# Fitting an antibody Fv to a PTS sugar transporter subunit IIB

The site on this target, subunit IIB of a PTS sugar transporter from an unclassified Paenibacillus, mixes charged and nonpolar side chains across loops, a strand and a helix. The chemical problem is that covering such a surface strips water from its polar groups, a cost that the binder has to repay.

Target sequence: MNVSVVCSLGLGTSFLLRLQTEQIFKDHGIPAIIQHIDLMTARSTVSDLYITTINHEFDPLGNKGTVVLIENVLDIDELKGKIDHFLKENNYV

Starting Fv: VH: EVQLVESGGVVVQPGGSLRLSCAASGFTIKKYVLSWVRQAPGKGLEWVSLIYPGGLTTYYADSVKGRFTISRDNSKNSLYLQMSSLRAEDTALYYCASSKNEIIIRNNYGMDVWGKGTTVTVSS VL: DIQMTQSPSSLSASVGDRVTITCQASQVISKYLNWYQQKPGKAPKLLIYDAKKLQTGVPSRFSGSGSGTDFTFTISSLQPEDIATYYCQQGYDNPLTFGPGTKVDIK

In silico complex, binder last:
């Protein structure tokens, strides 16, 4: 599975989101390639899942991946809940 | 109680302008894709426009593109439709609607919460 | 743009009858089809999303099936409160589009 963590900011919030996302997929035992990319790159990158914030929303156009918006990057329960919902809706769990 | 309430529908002349409003209560709109859907008298549903949670991404039906502008103000928990160059075929009941869930899935634009609509009549 | 068609345009059936409505997309839309019920004078209500998933609080007599371009909506046992117009809607690509609707009535 390919996962893109999208952020226009420096290493802080996007790095945290990436690390937390890696741990969540590891805890599920689901192999994933998780990368941290900017918004412009994300629009042209094929991924199954895009994790971004409300300030960096986008349409993946023809790439057809799921876009998850995170309101509070410090809320691990929000991130975990939204990833768990994605996994269930797409039959990974 | 979760509600969407539209307002601003009136009788207006062809070529005129009008701004519709939609106020949400019982939930916060900032997480959701919002849409306008219209229904001409005795006709089916026609999707008009949608706007993403941050207000940065918008889409329009071809029939209204260039004439209508969707916007949102998350601090006021409200959605807007600025209508201009109005035509007789724009006469309809205009609904606002909110997406099924918080996740923007390009392929899952189900509309779960609907208002009761506001009537726009374009007549000379 | 993705054109949606529905059949039939209207039908009448007796209480307890099985009712079937079909919806067809002009191109492949995968599972991304929604079904709405609209009663006279009311706003539409989402019944089915992702072709077959039942919205919370919707009675189990309603069901959906299909994928790709051909979709079916079924009421297993028609009830008097099911008098309405039913719309399919593709959520696959912008601009979003509705089918023309199917009016369901009781004989």
């Amino acid at each position: 599975m390919n996962v893109s963590v999208v952020c226009s900011l420096g290493l802080g919030t996007s790095f945290l989101l990436r690390l937390q996302t890696e741990q969540i997929f590891k805890d599920h035992g689901i192999p994933a390639i998780i990368q941290h990319i900017d918004l412009m790159t994300a629009r042209s990158t094929v991924s199954d899942l895009y994790i971004t914030t409300i300030n960096h929303e986008f349409d993946p156009l023809g790439n057809k991946g799921t876009v998850v918006l995170i309101e509070n990057v410090l809320d691990i329960d929000e991130l975990k809940g939204k990833i768990d919902h994605f996994l269930k809706e797409n039959n990974y769990v | 109680e979760v509600q969407l309430v539209e307002s601003g529908g009136v009788v207006v002349q062809p070529g005129g302008s009008l701004r519709l409003s939609c106020a949400a209560s019982g939930f916060t709109i900032k997480k959701y894709v919002l849409s306008w859907v219209r229904q001409a008298p005795g006709k089916g549903l026609e999707w008009v426009s949608l706007i993403y949670p941050g207000g940065l991404t918008t889409y329009y039906a071809d029939s209204v593109k260039g004439r209508f502008t969707i916007s949102r103000d998350n601090s006021k928990n409200s959605l807007y439709l600025q209508m201009s160059s109005l035509r007789a075929e724009d006469t309809a009941l205009y609904y606002c609607a909110s997406s099924k869930n918080e996740i923007i899935i390009r392929n899952n634009y189900g509309m779960d919460v609907w208002g009761k609509g506001t009537t726009v009549t374009v007549s000379s | 743009d993705i054109q949606m068609t529905q059949s039939p345009s209207s039908l009448s059936a007796s209480v307890g009858d099985r009712v079937t409505i079909t919806c067809q997309a002009s191109q492949v839309i995968s599972k991304y089809l929604n079904w709405y019920q609209q009663k006279p004078g009311k706003a539409p209500k989402l019944l089915i999303y992702d072709a077959k998933k039942l919205q919370t609080g919707v009675p189990s007599r309603f069901s959906g099936s299909g994928s790709g371009t051909d979709f079916t909506f079924t009421i297993s046992s028609l009830q008097p409160e099911d008098i309405a117009t039913y719309y399919c809607q593709q959520g696959y690509d912008n601009p979003l589009t509705f089918g023309p609707g199917t009016k369901v009535d009781i004989k």

Numbering runs sequentially along each chain, and binder residues are marked VH or VL. Nothing here is measured: structures and outcomes alike are computed predictions. Each step applies one or two swaps to the parent, the best design so far. The starting Fv has no reliably modelled placement on the target.

## Across the VH and VL loops

Step 1. Applied to the parent, VH P53L in CDR-H2 with VH R106L in CDR-H3 is predicted to disfavor binding. The pair removes a rigid ring and a positive charge. Neither design docks convincingly, so no contacts explain the result.

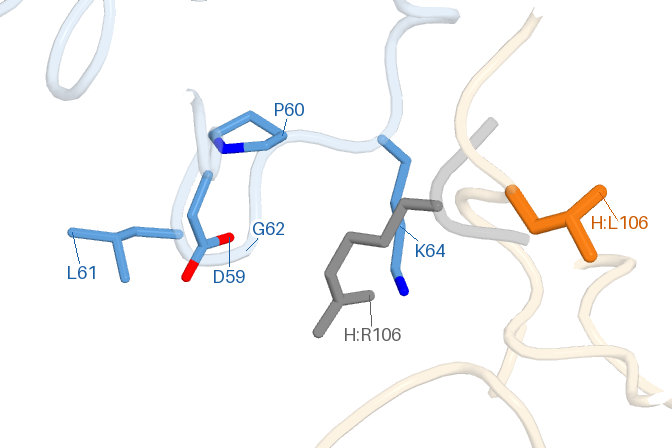
VH R106L near target D59, P60, L61 and K64, with the old side chain gray, the new one orange and target residues blue. Here and below, any dashes link polar atoms that lie close in one sampled model; the text counts only contacts that most of the models share.

Step 2. Against the target, the variant with VH P53V and G54H is predicted to perform worse than the parent. Proline restricts the backbone and glycine permits unusual turns, so either swap could reshape CDR-H2. The placement stays uncertain.

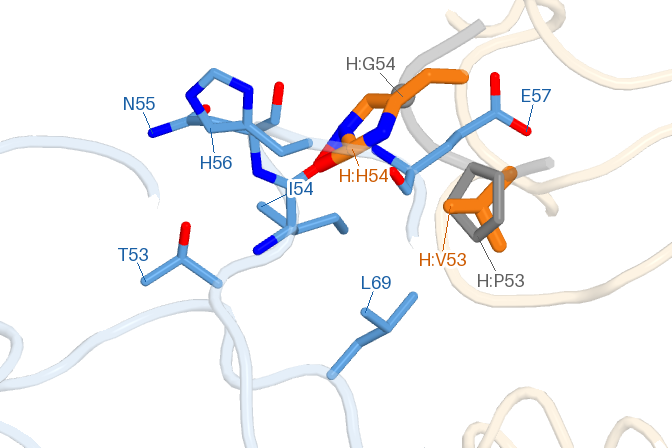
VH P53V and G54H with target I54, N55, E57 and L69.

Step 3. VH R106A with N107I is flagged as probably looser than the parent in the prediction. Two polar CDR-H3 side chains become nonpolar, with no dependable complex to show which matters.

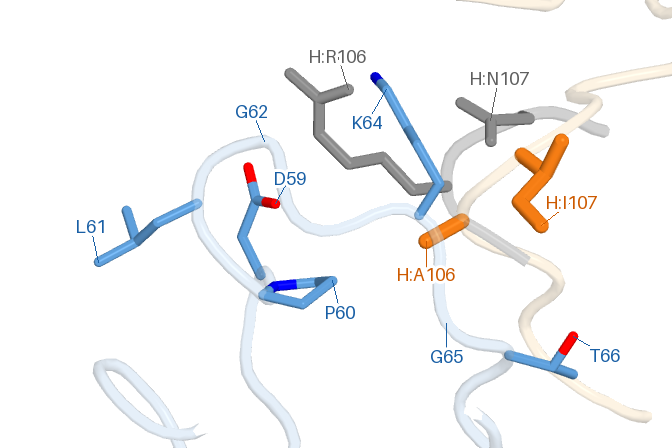
VH R106A and N107I with target D59, P60, K64 and G65.

Step 4. What VH E102R does to predicted binding is reduce it. It reverses a charge in CDR-H3, but no partner can be trusted for either side chain.

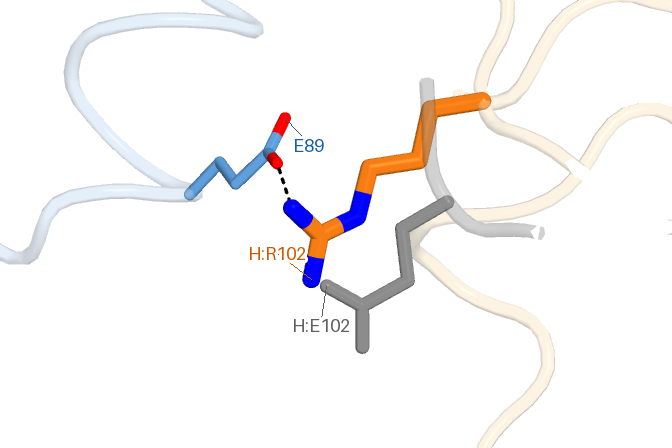
VH E102R with target E89, the old binder laid onto the new pose.

Step 5. Applied to the parent, VH K30Q disfavors modelled binding. CDR-H1 gives up a positive charge for a neutral amide, and docking remains unresolved.

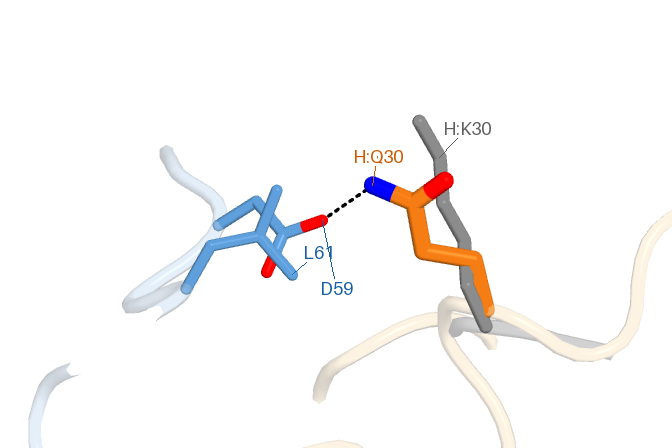
VH K30Q with target D59 and L61, the old binder laid onto the new pose.

Step 6. The VH G54Y variant is predicted to perform worse than the parent. An aromatic ring replaces the smallest residue, which may strain CDR-H2, though there are no reliable contacts to check.

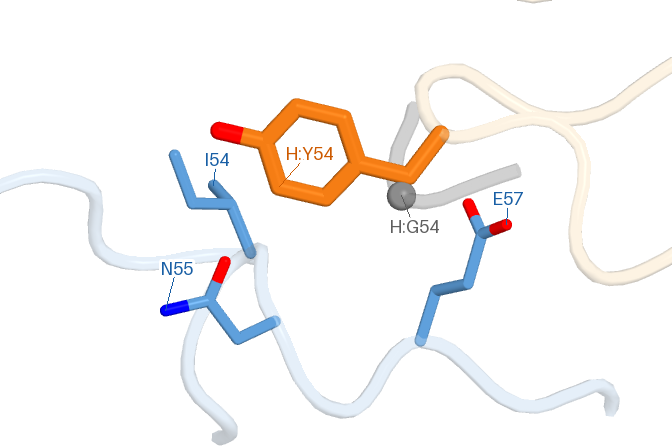
VH G54Y with target I54, N55 and E57.

Step 7. VL K53Y is flagged as probably looser in the prediction. Trading a CDR-L2 lysine for an aromatic leaves the Fv unsettled and the loss unexplained.

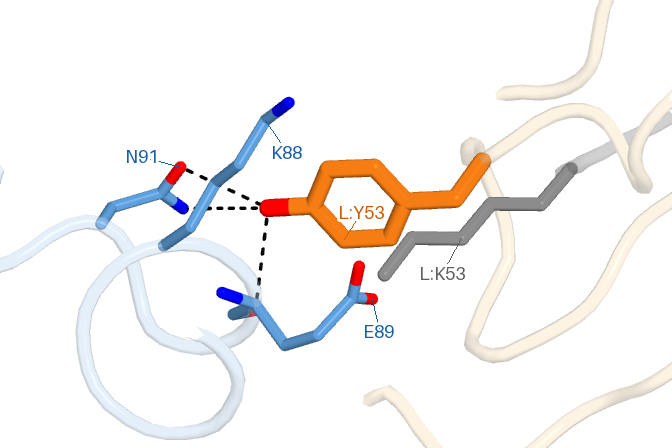
VL K53Y with target K88, E89 and N91.

## CDR-H2 and the target loop around E57

Step 8. The computed effect of VH G55Q is to reduce binding. The neighboring CDR-H2 glycine may also resist a side chain, but the placement is too doubtful to say. None of the swaps so far is kept.

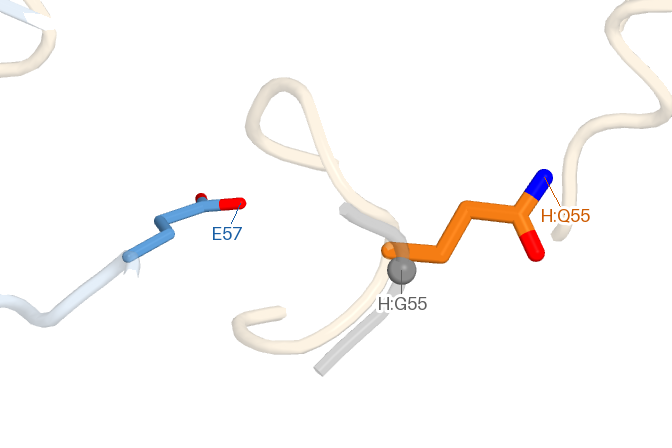
VH G55Q with target E57.

Step 9. Applied to the parent, VH Y52W is predicted to favor binding. Where the tyrosine design has no settled position, the tryptophan rests against target E57, F58 and D59 in the loop and V67 in the strand. The broader indole plausibly covers enough of both to anchor the Fv. This variant becomes the parent.

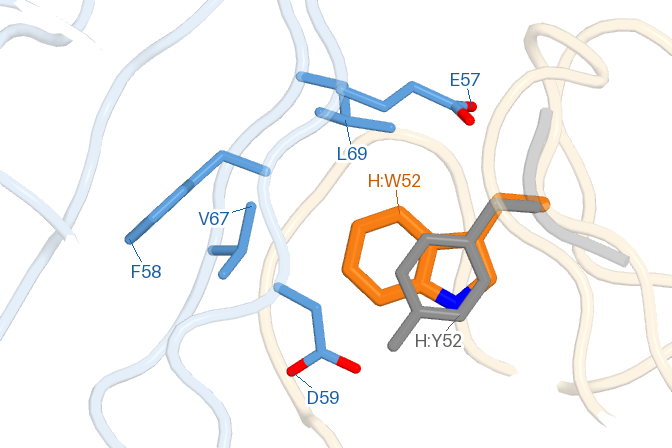
VH Y52W with target E57, F58, D59, V67 and L69.

Step 10. Against the target, the VH G54E variant is predicted to perform far worse than the parent. The glycine backbone hydrogen-bonds to target E57, and with glutamate the whole placement becomes unreliable. A likely reading is that the swap disturbs a close backbone approach while also bringing one acid toward another.

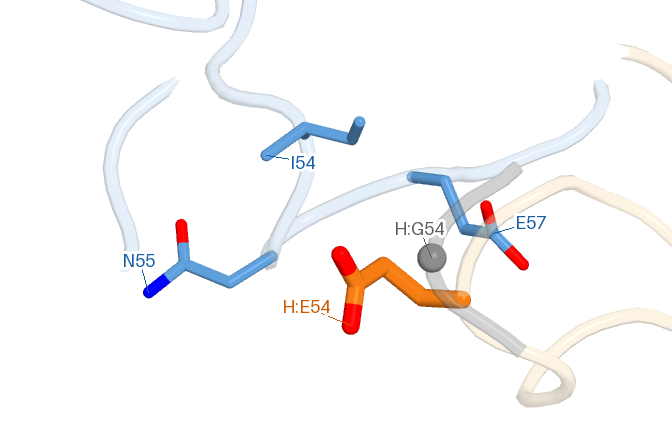
VH G54E with target I54, N55 and E57.

Step 11. VH G54L is flagged as probably looser than the parent in the prediction. The defined complex, with its glycine bond to target E57, is again lost. Leucine is neutral, so repulsion cannot be the whole account. Every replacement tried here fares worse, suggesting a need for glycine's small size or backbone freedom.

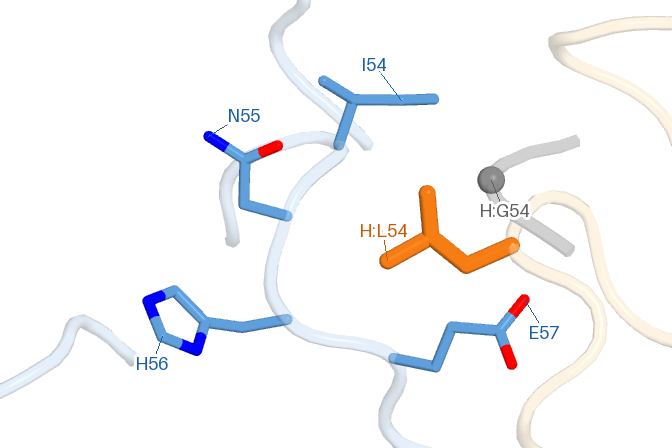
VH G54L with target I54, N55, H56 and E57.

## CDR-H3 at the target helix and strand

Step 12. What VH I104Y does to predicted binding is essentially nothing. Isoleucine touches target K82 and H85 on the helix. Tyrosine keeps H85, leaves K82 and reaches T66 and V68 on the strand. The exchange appears to be an even one, and the parent keeps isoleucine.

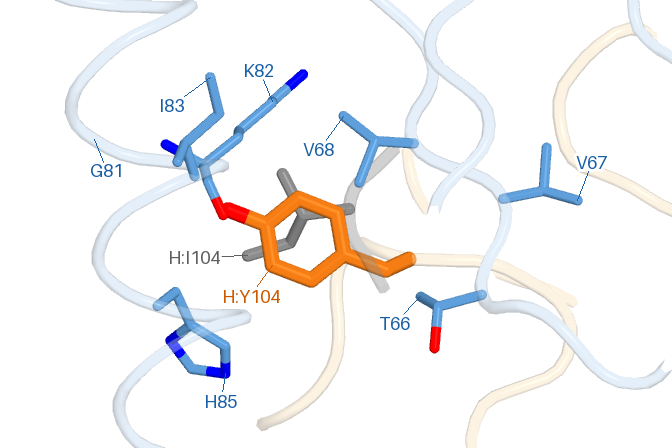
VH I104Y with target T66, V68, K82 and H85.

## CDR-H2 positions 52, 56 and 57

Step 13. Applied to the parent, VH W52F is predicted to disfavor binding strongly. Tryptophan spans target E57, F58, D59 and V67, whereas the phenylalanine variant cannot be placed with confidence. As with the original tyrosine, a single ring seems too small to hold this arrangement unaided.

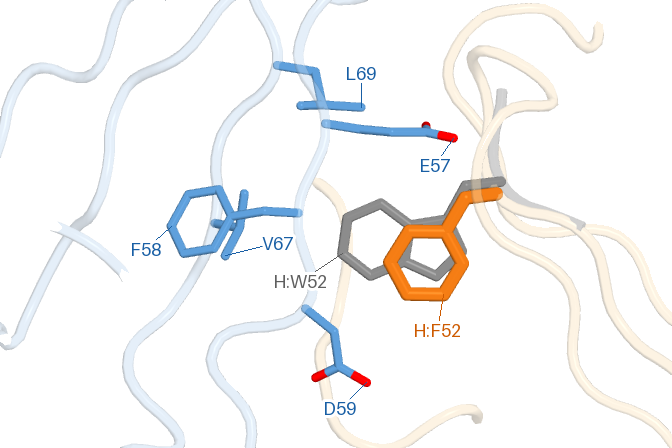
VH W52F with target E57, F58, D59, V67 and L69.

Step 14. The variant with VH W52F and T57I is predicted to perform on par with the parent. Phenylalanine reaches only target E57 and D59. VH position 57 gives up threonine's hydrogen bonds to target E57, and the isoleucine lies against E57 and F58 instead.

This variant differs from step 13 only by T57I, so that swap accounts for the recovery, probably by covering target F58 where the smaller ring cannot. The parent is unchanged.

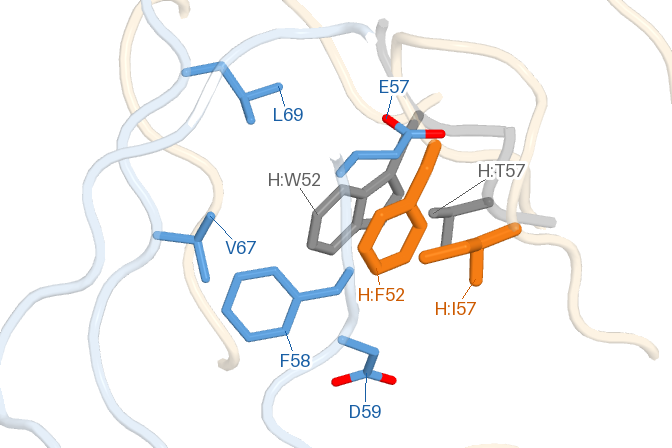
VH W52F and T57I with target E57, F58, D59 and V67.

Step 15. VH L56Y with T57I is flagged as probably tighter than the parent in the prediction. Tyrosine retains leucine's backbone hydrogen bond and side-chain contact with target E57 and extends to N55. Isoleucine loses threonine's side-chain hydrogen bond but keeps the backbone one, and sits against target E57, F58 and D59.

The loop thus seems to gain buried surface while preserving its backbone bonds. Neither swap is tested alone on this parent, so the credit stays with the pair, and both are carried forward.

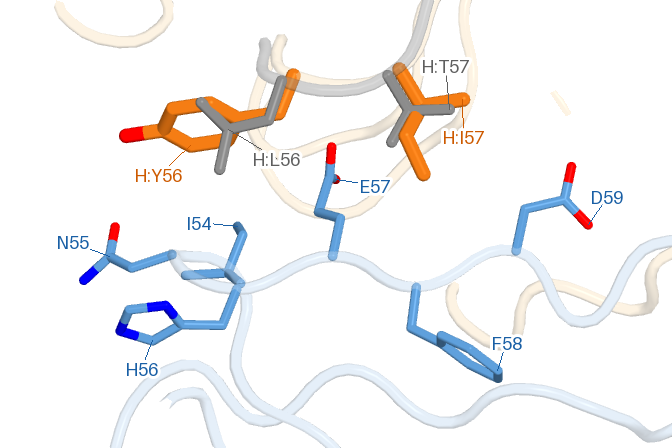
VH L56Y and T57I with target N55, E57, F58 and D59.

## CDR-H1, CDR-H3 and CDR-H2

Step 16. The computed effect of VH K31D in CDR-H1 is to improve binding. The lysine has no lasting target contact, while aspartate forms a salt bridge with target K82. That pairing presumably outweighs its closeness to the acidic target E78.

Other contacts shift too. VH R106 gains a salt bridge with target E89 as VL K53 loses one, and VH E102 replaces VL D50 as the acid near E89. VH I104 picks up target V68, and VH K30 loses contact with target E71. The gain may partly reflect this rearrangement. D31 joins the parent.

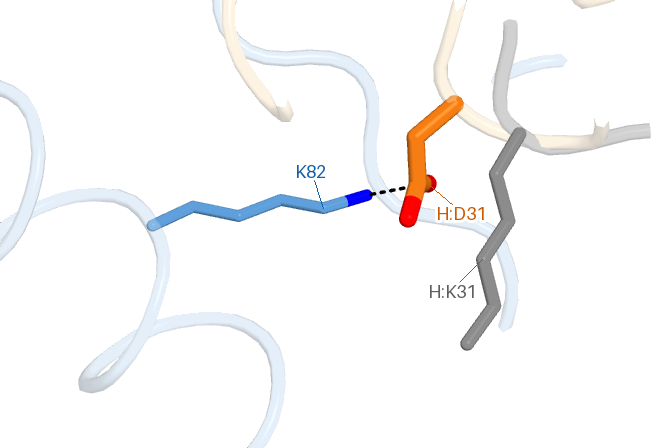
VH K31D with target K82.

Step 17. Applied to the parent, VH S99P is predicted to favor binding. Neither residue makes steady contact with the target, so contacts do not explain the gain. Proline might stiffen the base of CDR-H3 in a useful shape. The swap is kept.

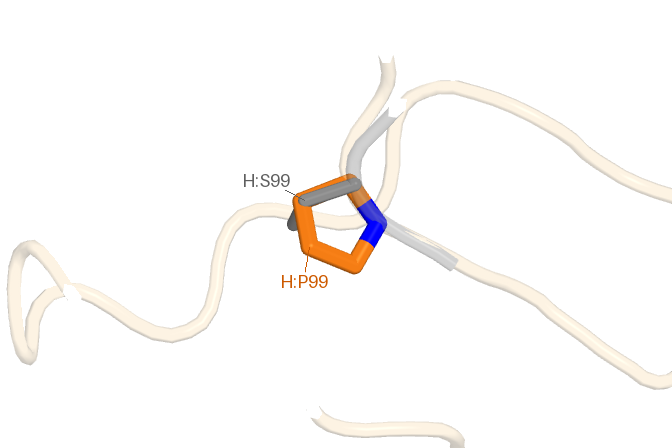
VH S99P, with no target residue close enough to be drawn.

Step 18. Against the target, the variant with VH W52K and I103W is predicted to perform far worse than the parent. In the parent, VH W52 covers target E57, F58, D59 and V67, and VH I103 meets target K82 and H85. The variant has no trustworthy placement. Losing the indole is a plausible cause, despite the acids available to lysine, but added bulk against the helix could also contribute. Neither swap is kept.

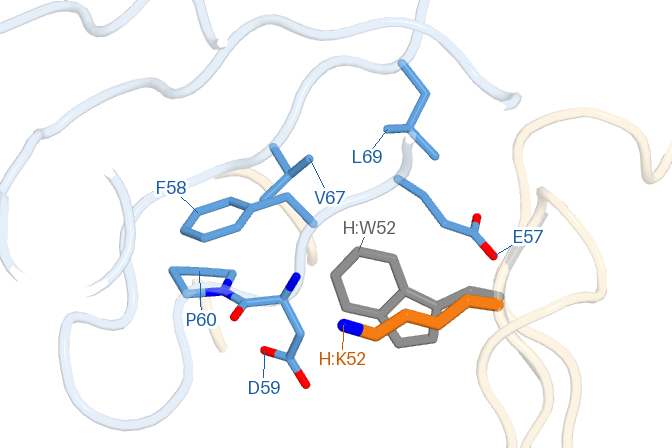
VH W52K with target E57, F58, D59 and V67, the variant laid onto the earlier design's pose.

## The assembled interface

The best design comes from step 17 and carries VH K31D, Y52W, L56Y, T57I and S99P. It is predicted to bind far better than the start, with a confidently modelled interface.

Final Fv: VH: EVQLVESGGVVVQPGGSLRLSCAASGFTIKDYVLSWVRQAPGKGLEWVSLIWPGGYITYYADSVKGRFTISRDNSKNSLYLQMSSLRAEDTALYYCASPKNEIIIRNNYGMDVWGKGTTVTVSS VL: DIQMTQSPSSLSASVGDRVTITCQASQVISKYLNWYQQKPGKAPKLLIYDAKKLQTGVPSRFSGSGSGTDFTFTISSLQPEDIATYYCQQGYDNPLTFGPGTKVDIK

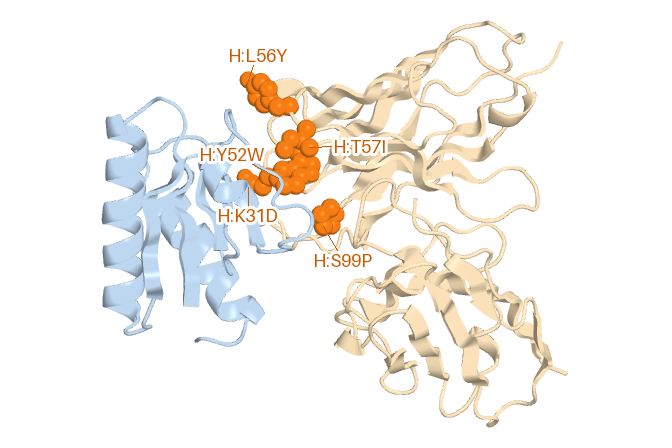
The whole final complex, with the target pale blue, the binder pale orange and side chains that differ from the start as orange spheres.

## What this target wants from a binder

At the target loop around E57, the predictions favor broad side-chain coverage together with backbone hydrogen bonds. VH W52 bridges that loop and target V67, while VH Y56 and I57 extend the coverage. The backbones of VH G54, G55, Y56 and I57 all bond to target E57. VH P53 rests against target I54 and L69, and VH Y59 hydrogen-bonds to target D59.

Along the strand and helix, the model places nonpolar CDR-H3 residues. VH I103 and I104 lie against target K82 and H85, with I104 also reaching T66, V68 and F86. Tyrosine at VH 104 offers no advantage. VH I105 pairs backbone to backbone with target V67, and proline is favored at VH 99, away from the target.

Around these patches, the predictions favor complementary charges: VH D31 with target K82, VH R106 with target E89, and VH K30, which in the final model pairs with target E71. VH N107 and VL Y32, G91 and Y92 gather around target K64, though none is tested alone.

The predictions argue most clearly against a side chain at VH 54, especially glutamate, and against a smaller ring at VH 52 without isoleucine at VH 57 to compensate. They also strongly disfavor VH W52K combined with I103W. Swaps that remove the charge at VH 30, VH 106 or VL 53, reverse it at VH 102, or replace VH P53, G55 or N107 also fare worse. That evidence is weaker, since it comes from designs without a settled placement and partly from paired swaps.